The target was a thioredoxin-like fold domain-containing protein from Chloroflexota, and the sequence used may be a single domain of it.

Target sequence: MLPLRVYVSATCTVCKYTYELIERLRTIRPDYPVEVIDLDQDSSKRPAFVFGTPTYVVGETVIALGNPELSTLLAWLDHIARVSI

The site was mostly helical, comprising target residues between Ser71 and Val83, Ile28 from another helix, and a strand running from Thr61 to Leu65. The binder was a 120-residue nanobody (VHH), numbered sequentially along its chain.

Starting design: EVQLVESGGGLVQPGGSLRLSCTTSTSISRLNILGWYRQAPGKQRELVASINSAGITLYADSMKGRFTISRDNARNTVFLEMNNLTTEDTAVYYCNALLFSGGEGLGDYWGQGTQVTVSS

Structure prediction before any mutation:
């Protein structure tokens, strides 16, 4: 199961809602690995396809730009798990 | 209940193009994930492309660069543009909708399929 990577930054005013969303995700799917990556602390971890924050990524696939609805995020994570090899 | 109706299939020569359409009985903005799958004779159904309510897309590796999924919320329609077709693209193409229903996970809805035949 590839981790959900969530890219955040200090200048991201909506990232407080990002952390809240991640905590709700962890409550519903405690088995799903989630990595929060703060680009202000380690910009070398920024993939070329990440242009802003928050950005939600699985593998090399951007699955959300900005904060998605929780149901949309959950549905996409389940879908990727079903169709990914 | 979500009903899906595919159209746009047919016979096409190799190198040709087709656009498939799928019309839904409900607003596609309410569906979490829309997708196209295909099944060739004697093979398992496989993902071609999917698109979520935010417009984020996923393609099977073999379809990248040739196929494009898109959506038109005003017409409740999802499209598959297929270019540079080969005989290996011959299959029945199915529209699929996934709806997250809370504790039960994703609900699956399928169309009847539309035949695409690539032959010289």
């Amino acid at each position: 199961m590839l981790p959900l990577r969530v890219y955040v930054s200090a200048t991201c005013t909506v990232c407080k809602y990002t952390y809240e969303l991640i905590e709700r995700l962890r409550t519903i799917r405690p088995d799903y690995p989630v990595e929060v990556i703060d680009l202000d602390q380690d910009s070398s971890k920024r993939p070329a396809f990440v242009f802003g924050t928050p950005t939600y990524v699985v593998g090399e696939t951007v699955i959300a730009l900005g904060n998605p609805e929780l149901s949309t995020l959950l549905a996409w994570l389940d879908h990727i798990a079903r169709v990914s090899i | 209940e979500v009903q899906l109706v595919e159209s746009g299939g047919g016979l096409v020569q190799p190198g040709g193009s087709l656009r498939l359409s799928c019309t839904t009985s409900t607003s596609i903005s309410r569906l979490n994930i829309l997708g196209w799958y295909r099944q060739a004779p004697g093979k398992q159904r496989e993902l071609v492309a999917s698109i979520n309510s935010a417009g984020i897309t996923l393609y099977a590796d073999s379809m990248k660069g040739r196929f494009t999924i898109s959506r038109d919320n005003a017409r409740n329609t999802v499209f598959l543009e297929m270019n540079n077709l080969t005989t290996e693209d011959t299959a029945v193409y199915y529209c699929n909708a996934l709806l997250f229903s809370g504790g039960e996970g994703l609900g699956d809805y399928w169309g009847q399929g539309t035949q695409v035949t690539v032959s010289s």

All structures and outcomes described here were computed from models of the interface, and none was measured.

## Round 1: N52M

N52M replaced a CDR2 asparagine whose contacts were unknown, since the starting design could not be placed reliably on the target. The predicted verdict was an impaired binder, and the starting design remained the current lead. The variant's placement was also uncertain, so no contact explained the loss.

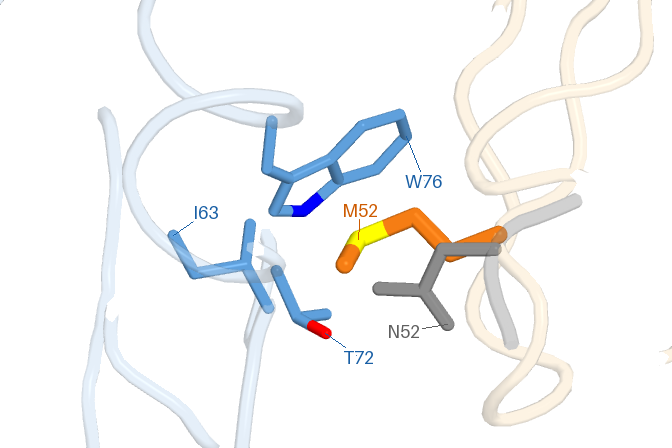
N52M beside target Ile63, Thr72 and Trp76, with the old side chain gray, the new one orange and target residues blue. Each close-up shows one of several predicted models, with close polar atoms joined by dashes; only those that persist from model to model count as bonds in the text.

## Round 2: G102L

G102L gave a side chain to a CDR3 glycine whose contacts were likewise unknown. The variant outperformed the current lead in the predictions and replaced it. Leu102 only grazed target Ile28, so the gain may have come from a small hydrophobic contact or from a less flexible loop.

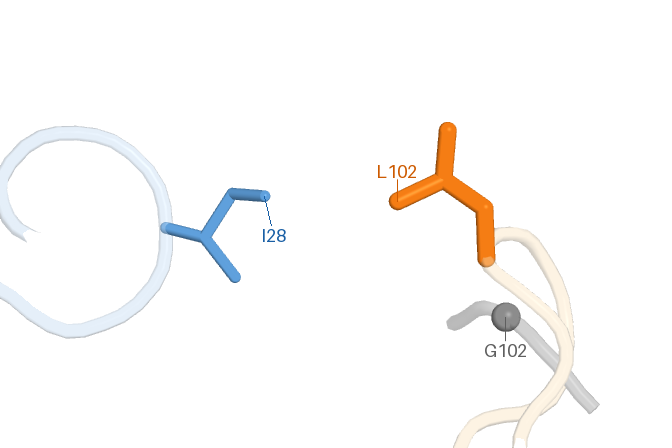
G102L beside target Ile28.

## Round 3: F100Y

F100Y added a hydroxyl to a CDR3 ring that lay against target Ser71, Leu74 and Ala75. The variant was predicted to be a stronger binder, and the edit was kept. Tyr100 rested on target Leu74 and Ala75, with no new contact to explain the gain. The hydroxyl may have suited a partly exposed position.

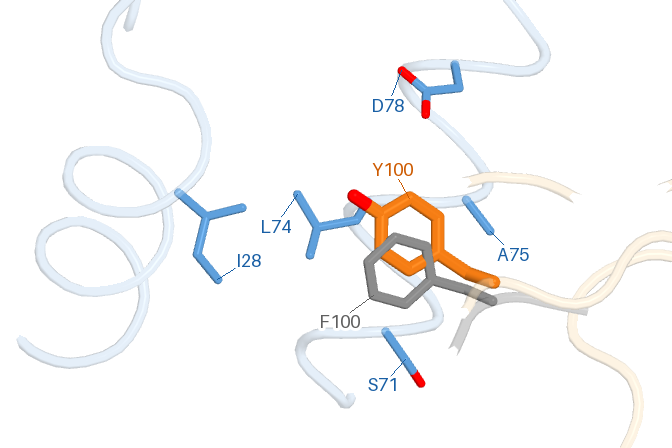
F100Y with target Ile28, Ser71, Leu74, Ala75 and Asp78.

## Round 4: G103S

G103S changed a CDR3 glycine that had no consistent contact with the target. The computed verdict was an equivalent binder, and the edit was dropped. Ser103 found no steady partner either, which probably explained the tolerance.

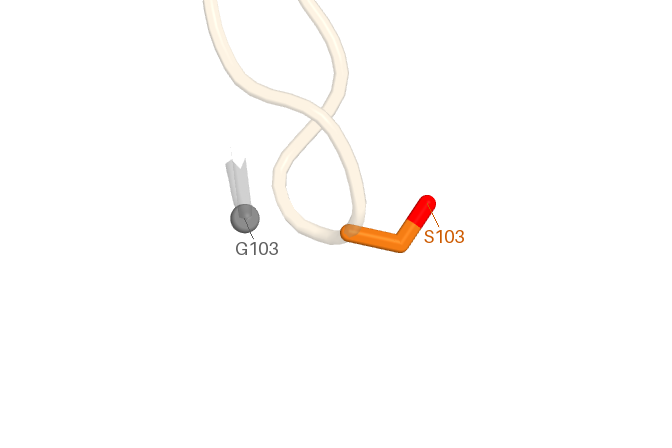
G103S, with no target residue close enough to be drawn.

## Round 5: S53R

S53R replaced a CDR2 serine that brushed target Thr72. In predicted binding the variant matched the current lead, which stayed in place. Arg53 formed a salt bridge with target Glu69, but the cost of desolvating the charges and ordering a long side chain may have cancelled the benefit.

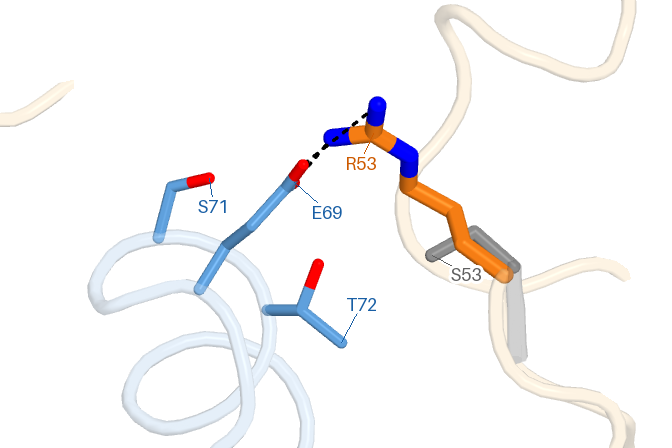
S53R with target Glu69, Ser71 and Thr72.

## Round 6: S50Q

S50Q lengthened a CDR2 serine that sat against target His79 and hydrogen-bonded to it. The variant was predicted to be a far weaker binder and was discarded. It had no reliable placement, suggesting that glutamine, although also polar, was too long for the space.

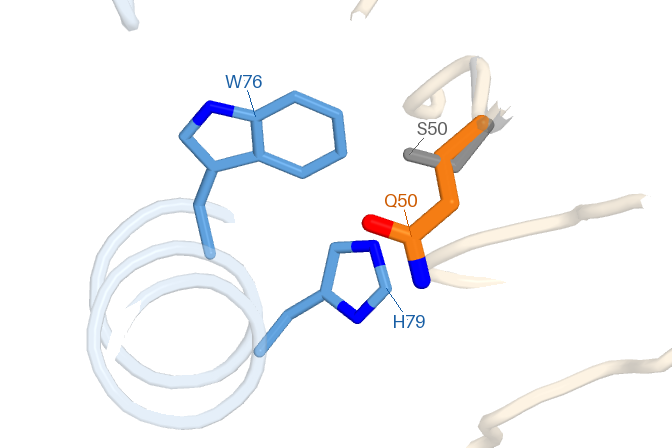
S50Q laid onto the earlier design's pose, with target Trp76 and His79.

## Round 7: I33L

I33L altered a CDR1 isoleucine that contacted target Ala75, Trp76 and His79. The modelled verdict was a severely impaired binder, and isoleucine was retained. The variant could not be positioned with confidence. Because leucine has the same size and similar hydrophobicity, the fit probably depended on isoleucine's β-branched shape.

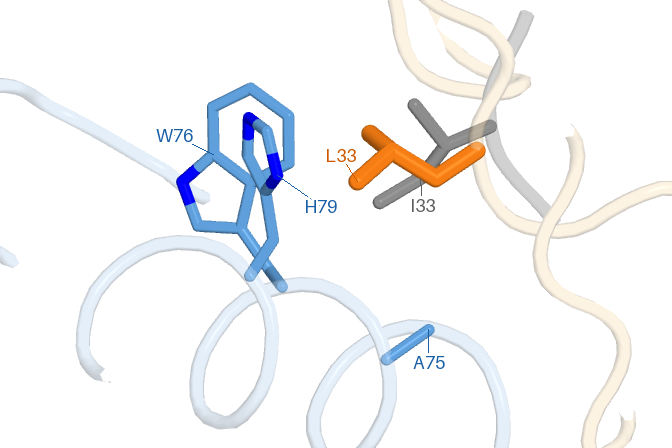
I33L with target Ala75, Trp76 and His79.

## Round 8: L58V

L58V shortened a CDR2 leucine that leaned on target Trp76. The variant underperformed the current lead by a wide predicted margin and was dropped. No dependable binding mode emerged, possibly because valine could not reach the indole ring.

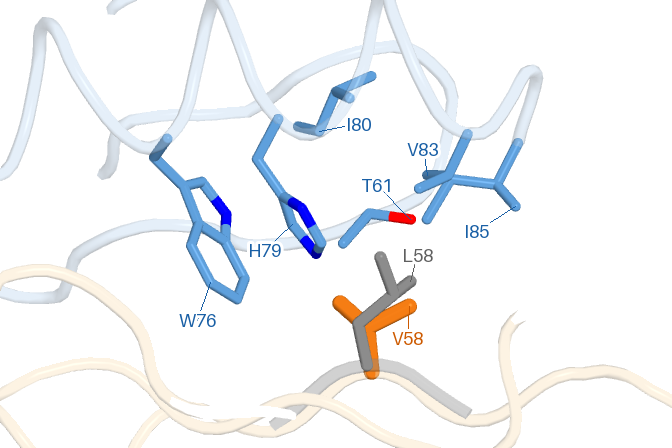
L58V with target residues including Trp76, His79, Ile80 and Val83.

## Round 9: N52M

N52M was tried again, now in a design where Asn52 contacted target Thr72 and Trp76. The variant was predicted to be a weaker binder and was not kept. Met52 held target Trp76 but lost Thr72, and binder Ile56 lost target Leu65. The longer, nonpolar side chain may have shifted CDR2.

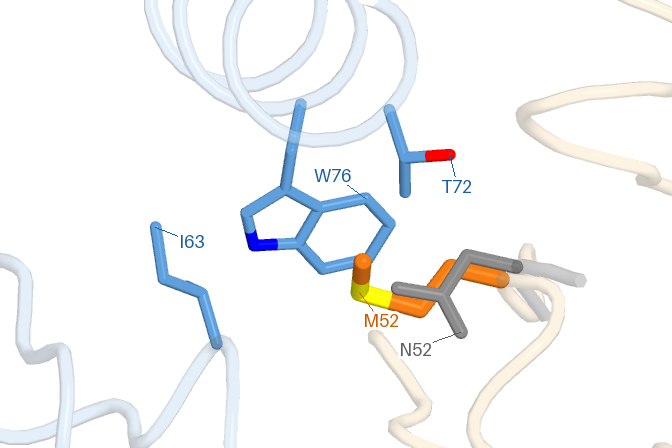
N52M with target Ile63, Thr72 and Trp76.

## Round 10: G107I

G107I replaced a CDR3 glycine that lacked any stable target contact. The predicted verdict was an improved binder, which became the current lead. Ile107 made no stable contact either, but binder Ser50 now lay against target Trp76. The effect was probably indirect, perhaps through a more restricted CDR3 backbone.

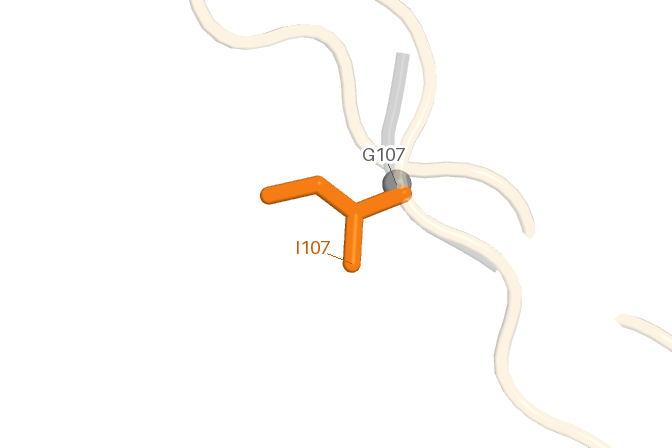
G107I, with no target residue close enough to be drawn.

## Round 11: N52D

N52D put a carboxylate in place of the amide of Asn52, which at this stage rested on target Trp76. The variant far outperformed the current lead in the predictions and was carried forward. Asp52 contacted target Thr72 and Trp76 and hydrogen-bonded to the latter. Binder Asn32 also gained packing with target Ser71, as did binder Ile56 with target Ala64. Aspartate likely offered the indole NH a better acceptor without the added length of methionine.

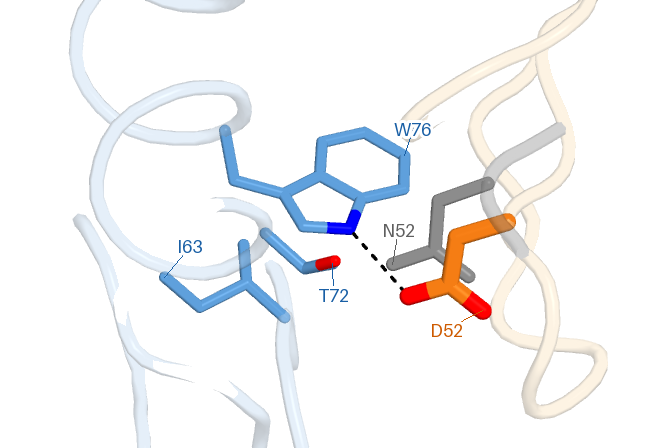
N52D with target Ile63, Thr72 and Trp76.

## Round 12: T57Q

T57Q changed a CDR2 threonine in marginal contact with target Trp76. The variant was no different from the current lead in predicted binding and was set aside. Gln57 had no persistent target contact, suggesting that the original one had contributed little.

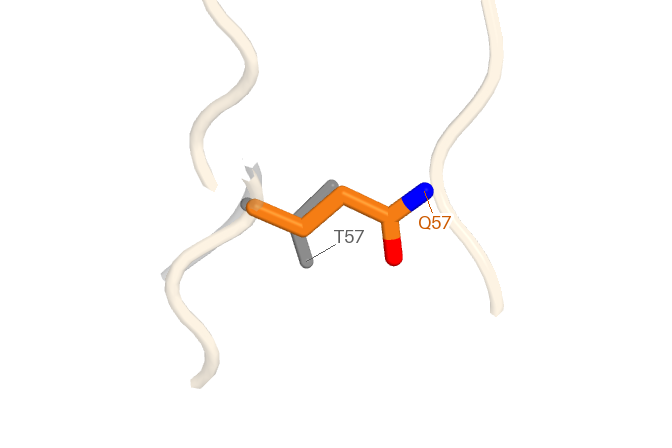
T57Q, with no target residue close enough to be drawn.

## Round 13: L106H

L106H replaced a CDR3 leucine that lay across target Ala75, Asp78, His79 and Arg82. The computed verdict was an impaired binder, and leucine stayed. His106 hydrogen-bonded to target Asp78 and the backbone of target Leu74, but packed only against Asp78. Binder Leu98 moved from target His79 to Ala75, while binder Ser50 gained packing with His79. The new polar bonds apparently did not repay the loss of leucine's broad coverage of the helix.

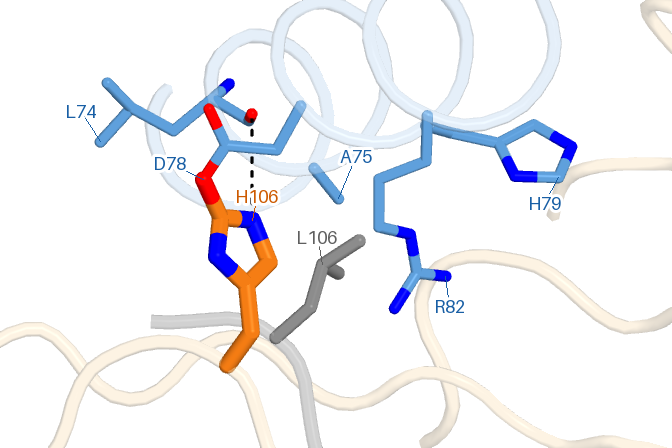
L106H with target Leu74, Ala75, Asp78, His79 and Arg82.

## Round 14: S50K

S50K introduced a long, positive side chain where Ser50 touched target Trp76 and hydrogen-bonded to His79. The variant fell far below the current lead in predicted binding and was rejected. Lys50 contacted target His79 without the hydrogen bond, and binder Ile33, Leu47 and Ile56 lost target His79, Val83 and Trp76, respectively. As with glutamine, the extra length probably pushed the surfaces apart.

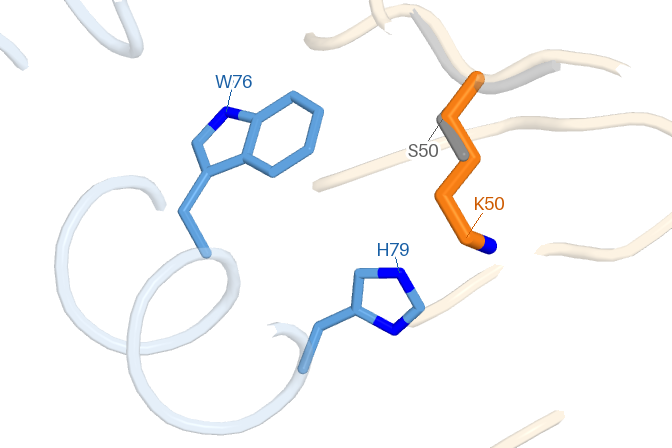
S50K with target Trp76 and His79.

## Round 15: L102F

L102F enlarged the CDR3 leucine that by now sat against target Ile28. The variant was predicted to bind about as well as the current lead, so leucine remained. Phe102 reached target Leu70, Ser71 and Leu74 as well as Ile28. The wider contact brought no gain, suggesting that leucine already supplied most of the available benefit.

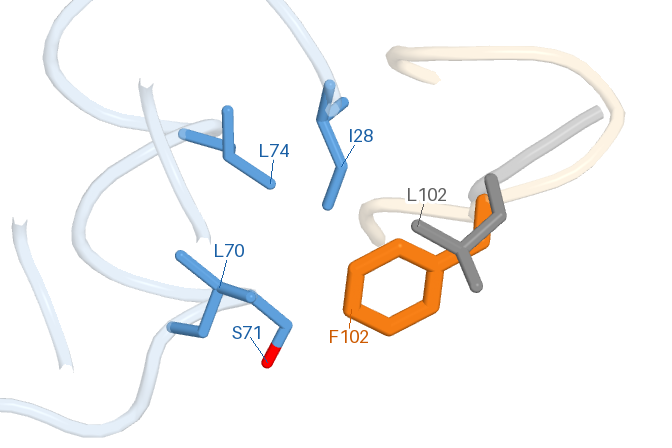
L102F with target Ile28, Leu70, Ser71 and Leu74.

## Round 16: L98F

L98F placed an aromatic ring where a CDR3 leucine met target His79. The modelled verdict was a greatly impaired binder, and the edit was dropped. Phe98 still contacted target His79 and binder Ser50 gained packing there, but binder Leu106 lost it. The ring may have crowded its neighbour, although the contacts only partly explained so large a loss.

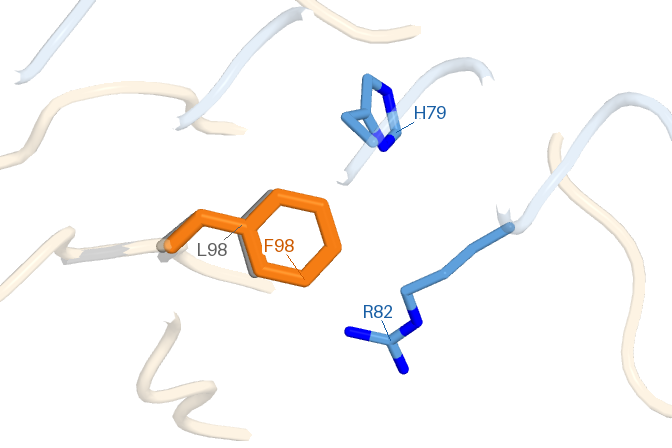
L98F with target His79 and Arg82.

## Round 17: I33S

I33S put a small polar residue in place of the isoleucine covering target Ala75, Trp76 and His79. The variant heavily underperformed the current lead in the predictions and was discarded. Its placement was unreliable, and serine, like leucine, presumably could not reproduce isoleucine's close fit.

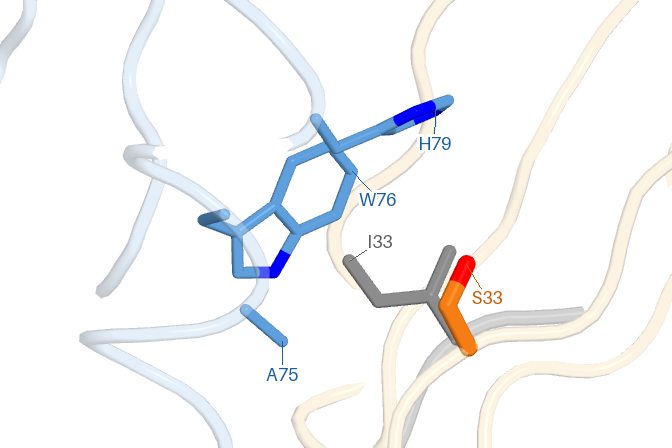
I33S laid onto the earlier design's pose, with target Ala75, Trp76 and His79.

## Round 18: Y100I

Y100I removed the CDR3 ring that now spanned target Ser71, Leu74 and Ala75. The variant was predicted to be a much weaker binder and was not kept. Ile100 retained target Ser71 and Leu74 but lost Ala75, and binder Asn32 no longer packed against target Ser71. A flat ring probably covered this stretch of helix better than a shorter, branched chain.

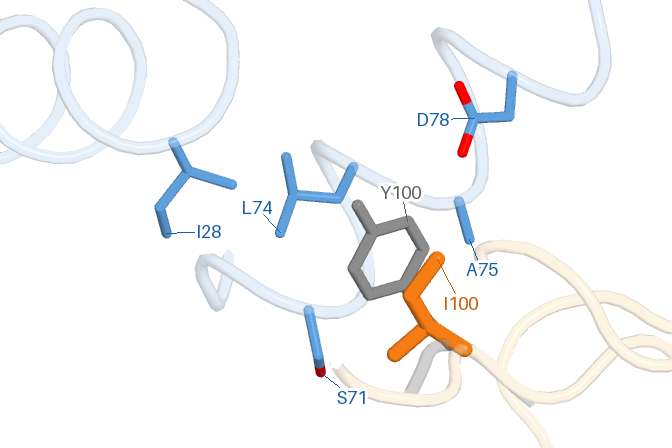
Y100I with target Ile28, Ser71, Leu74, Ala75 and Asp78.

## Final design and target preferences

The best design was N52D+F100Y+G102L+G107I. It was predicted to bind far better than the starting design, and its interface was modelled with confidence.

Final sequence: EVQLVESGGGLVQPGGSLRLSCTTSTSISRLNILGWYRQAPGKQRELVASIDSAGITLYADSMKGRFTISRDNARNTVFLEMNNLTTEDTAVYYCNALLYSLGEGLIDYWGQGTQVTVSS

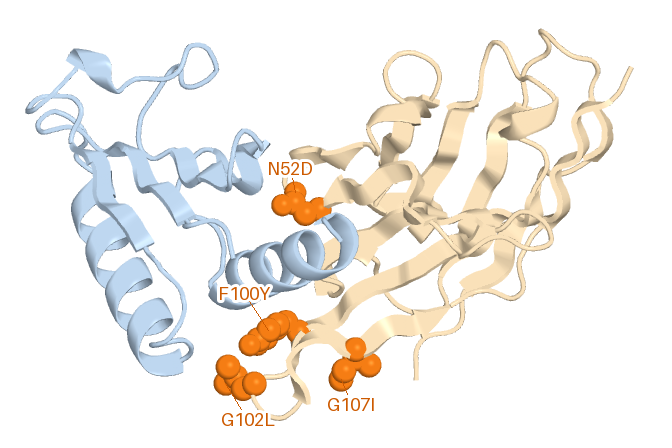
The final complex, with the target pale blue, the binder pale orange and the side chains that differ from the start as orange spheres.

The predictions favored a binder fitted closely around target Ala75, Trp76 and His79. Aliphatic binder residues supplied much of the packing: Ile33 on all three, Leu58 on Trp76, Leu98 on His79, and Leu106 along the helix. Short polar binder residues supplied hydrogen bonds, Ser50 to target His79 and Asp52 to target Trp76. In CDR3, the predictions preferred an aromatic ring at position 100, with tyrosine the best of those tried, leucine or phenylalanine at 102 near target Ile28, and isoleucine over glycine at 107.

Other binder contacts were never tested by an edit. Asn32 hydrogen-bonded to target Ser71 and Thr72, Leu47 met target His79 and Val83, Ile56 bridged the target's strand and Trp76, and Asp108 formed a salt bridge with target Arg82.

The predictions disfavored long side chains at binder positions 50 and 52, loss of the ring at 100, and every tested replacement of Ile33, Leu58, Leu98 or Leu106, even conservative ones. The edits at 53, 57 and 103 were tolerated without benefit. Overall, the models favored preserving the central fit over simply adding contacts.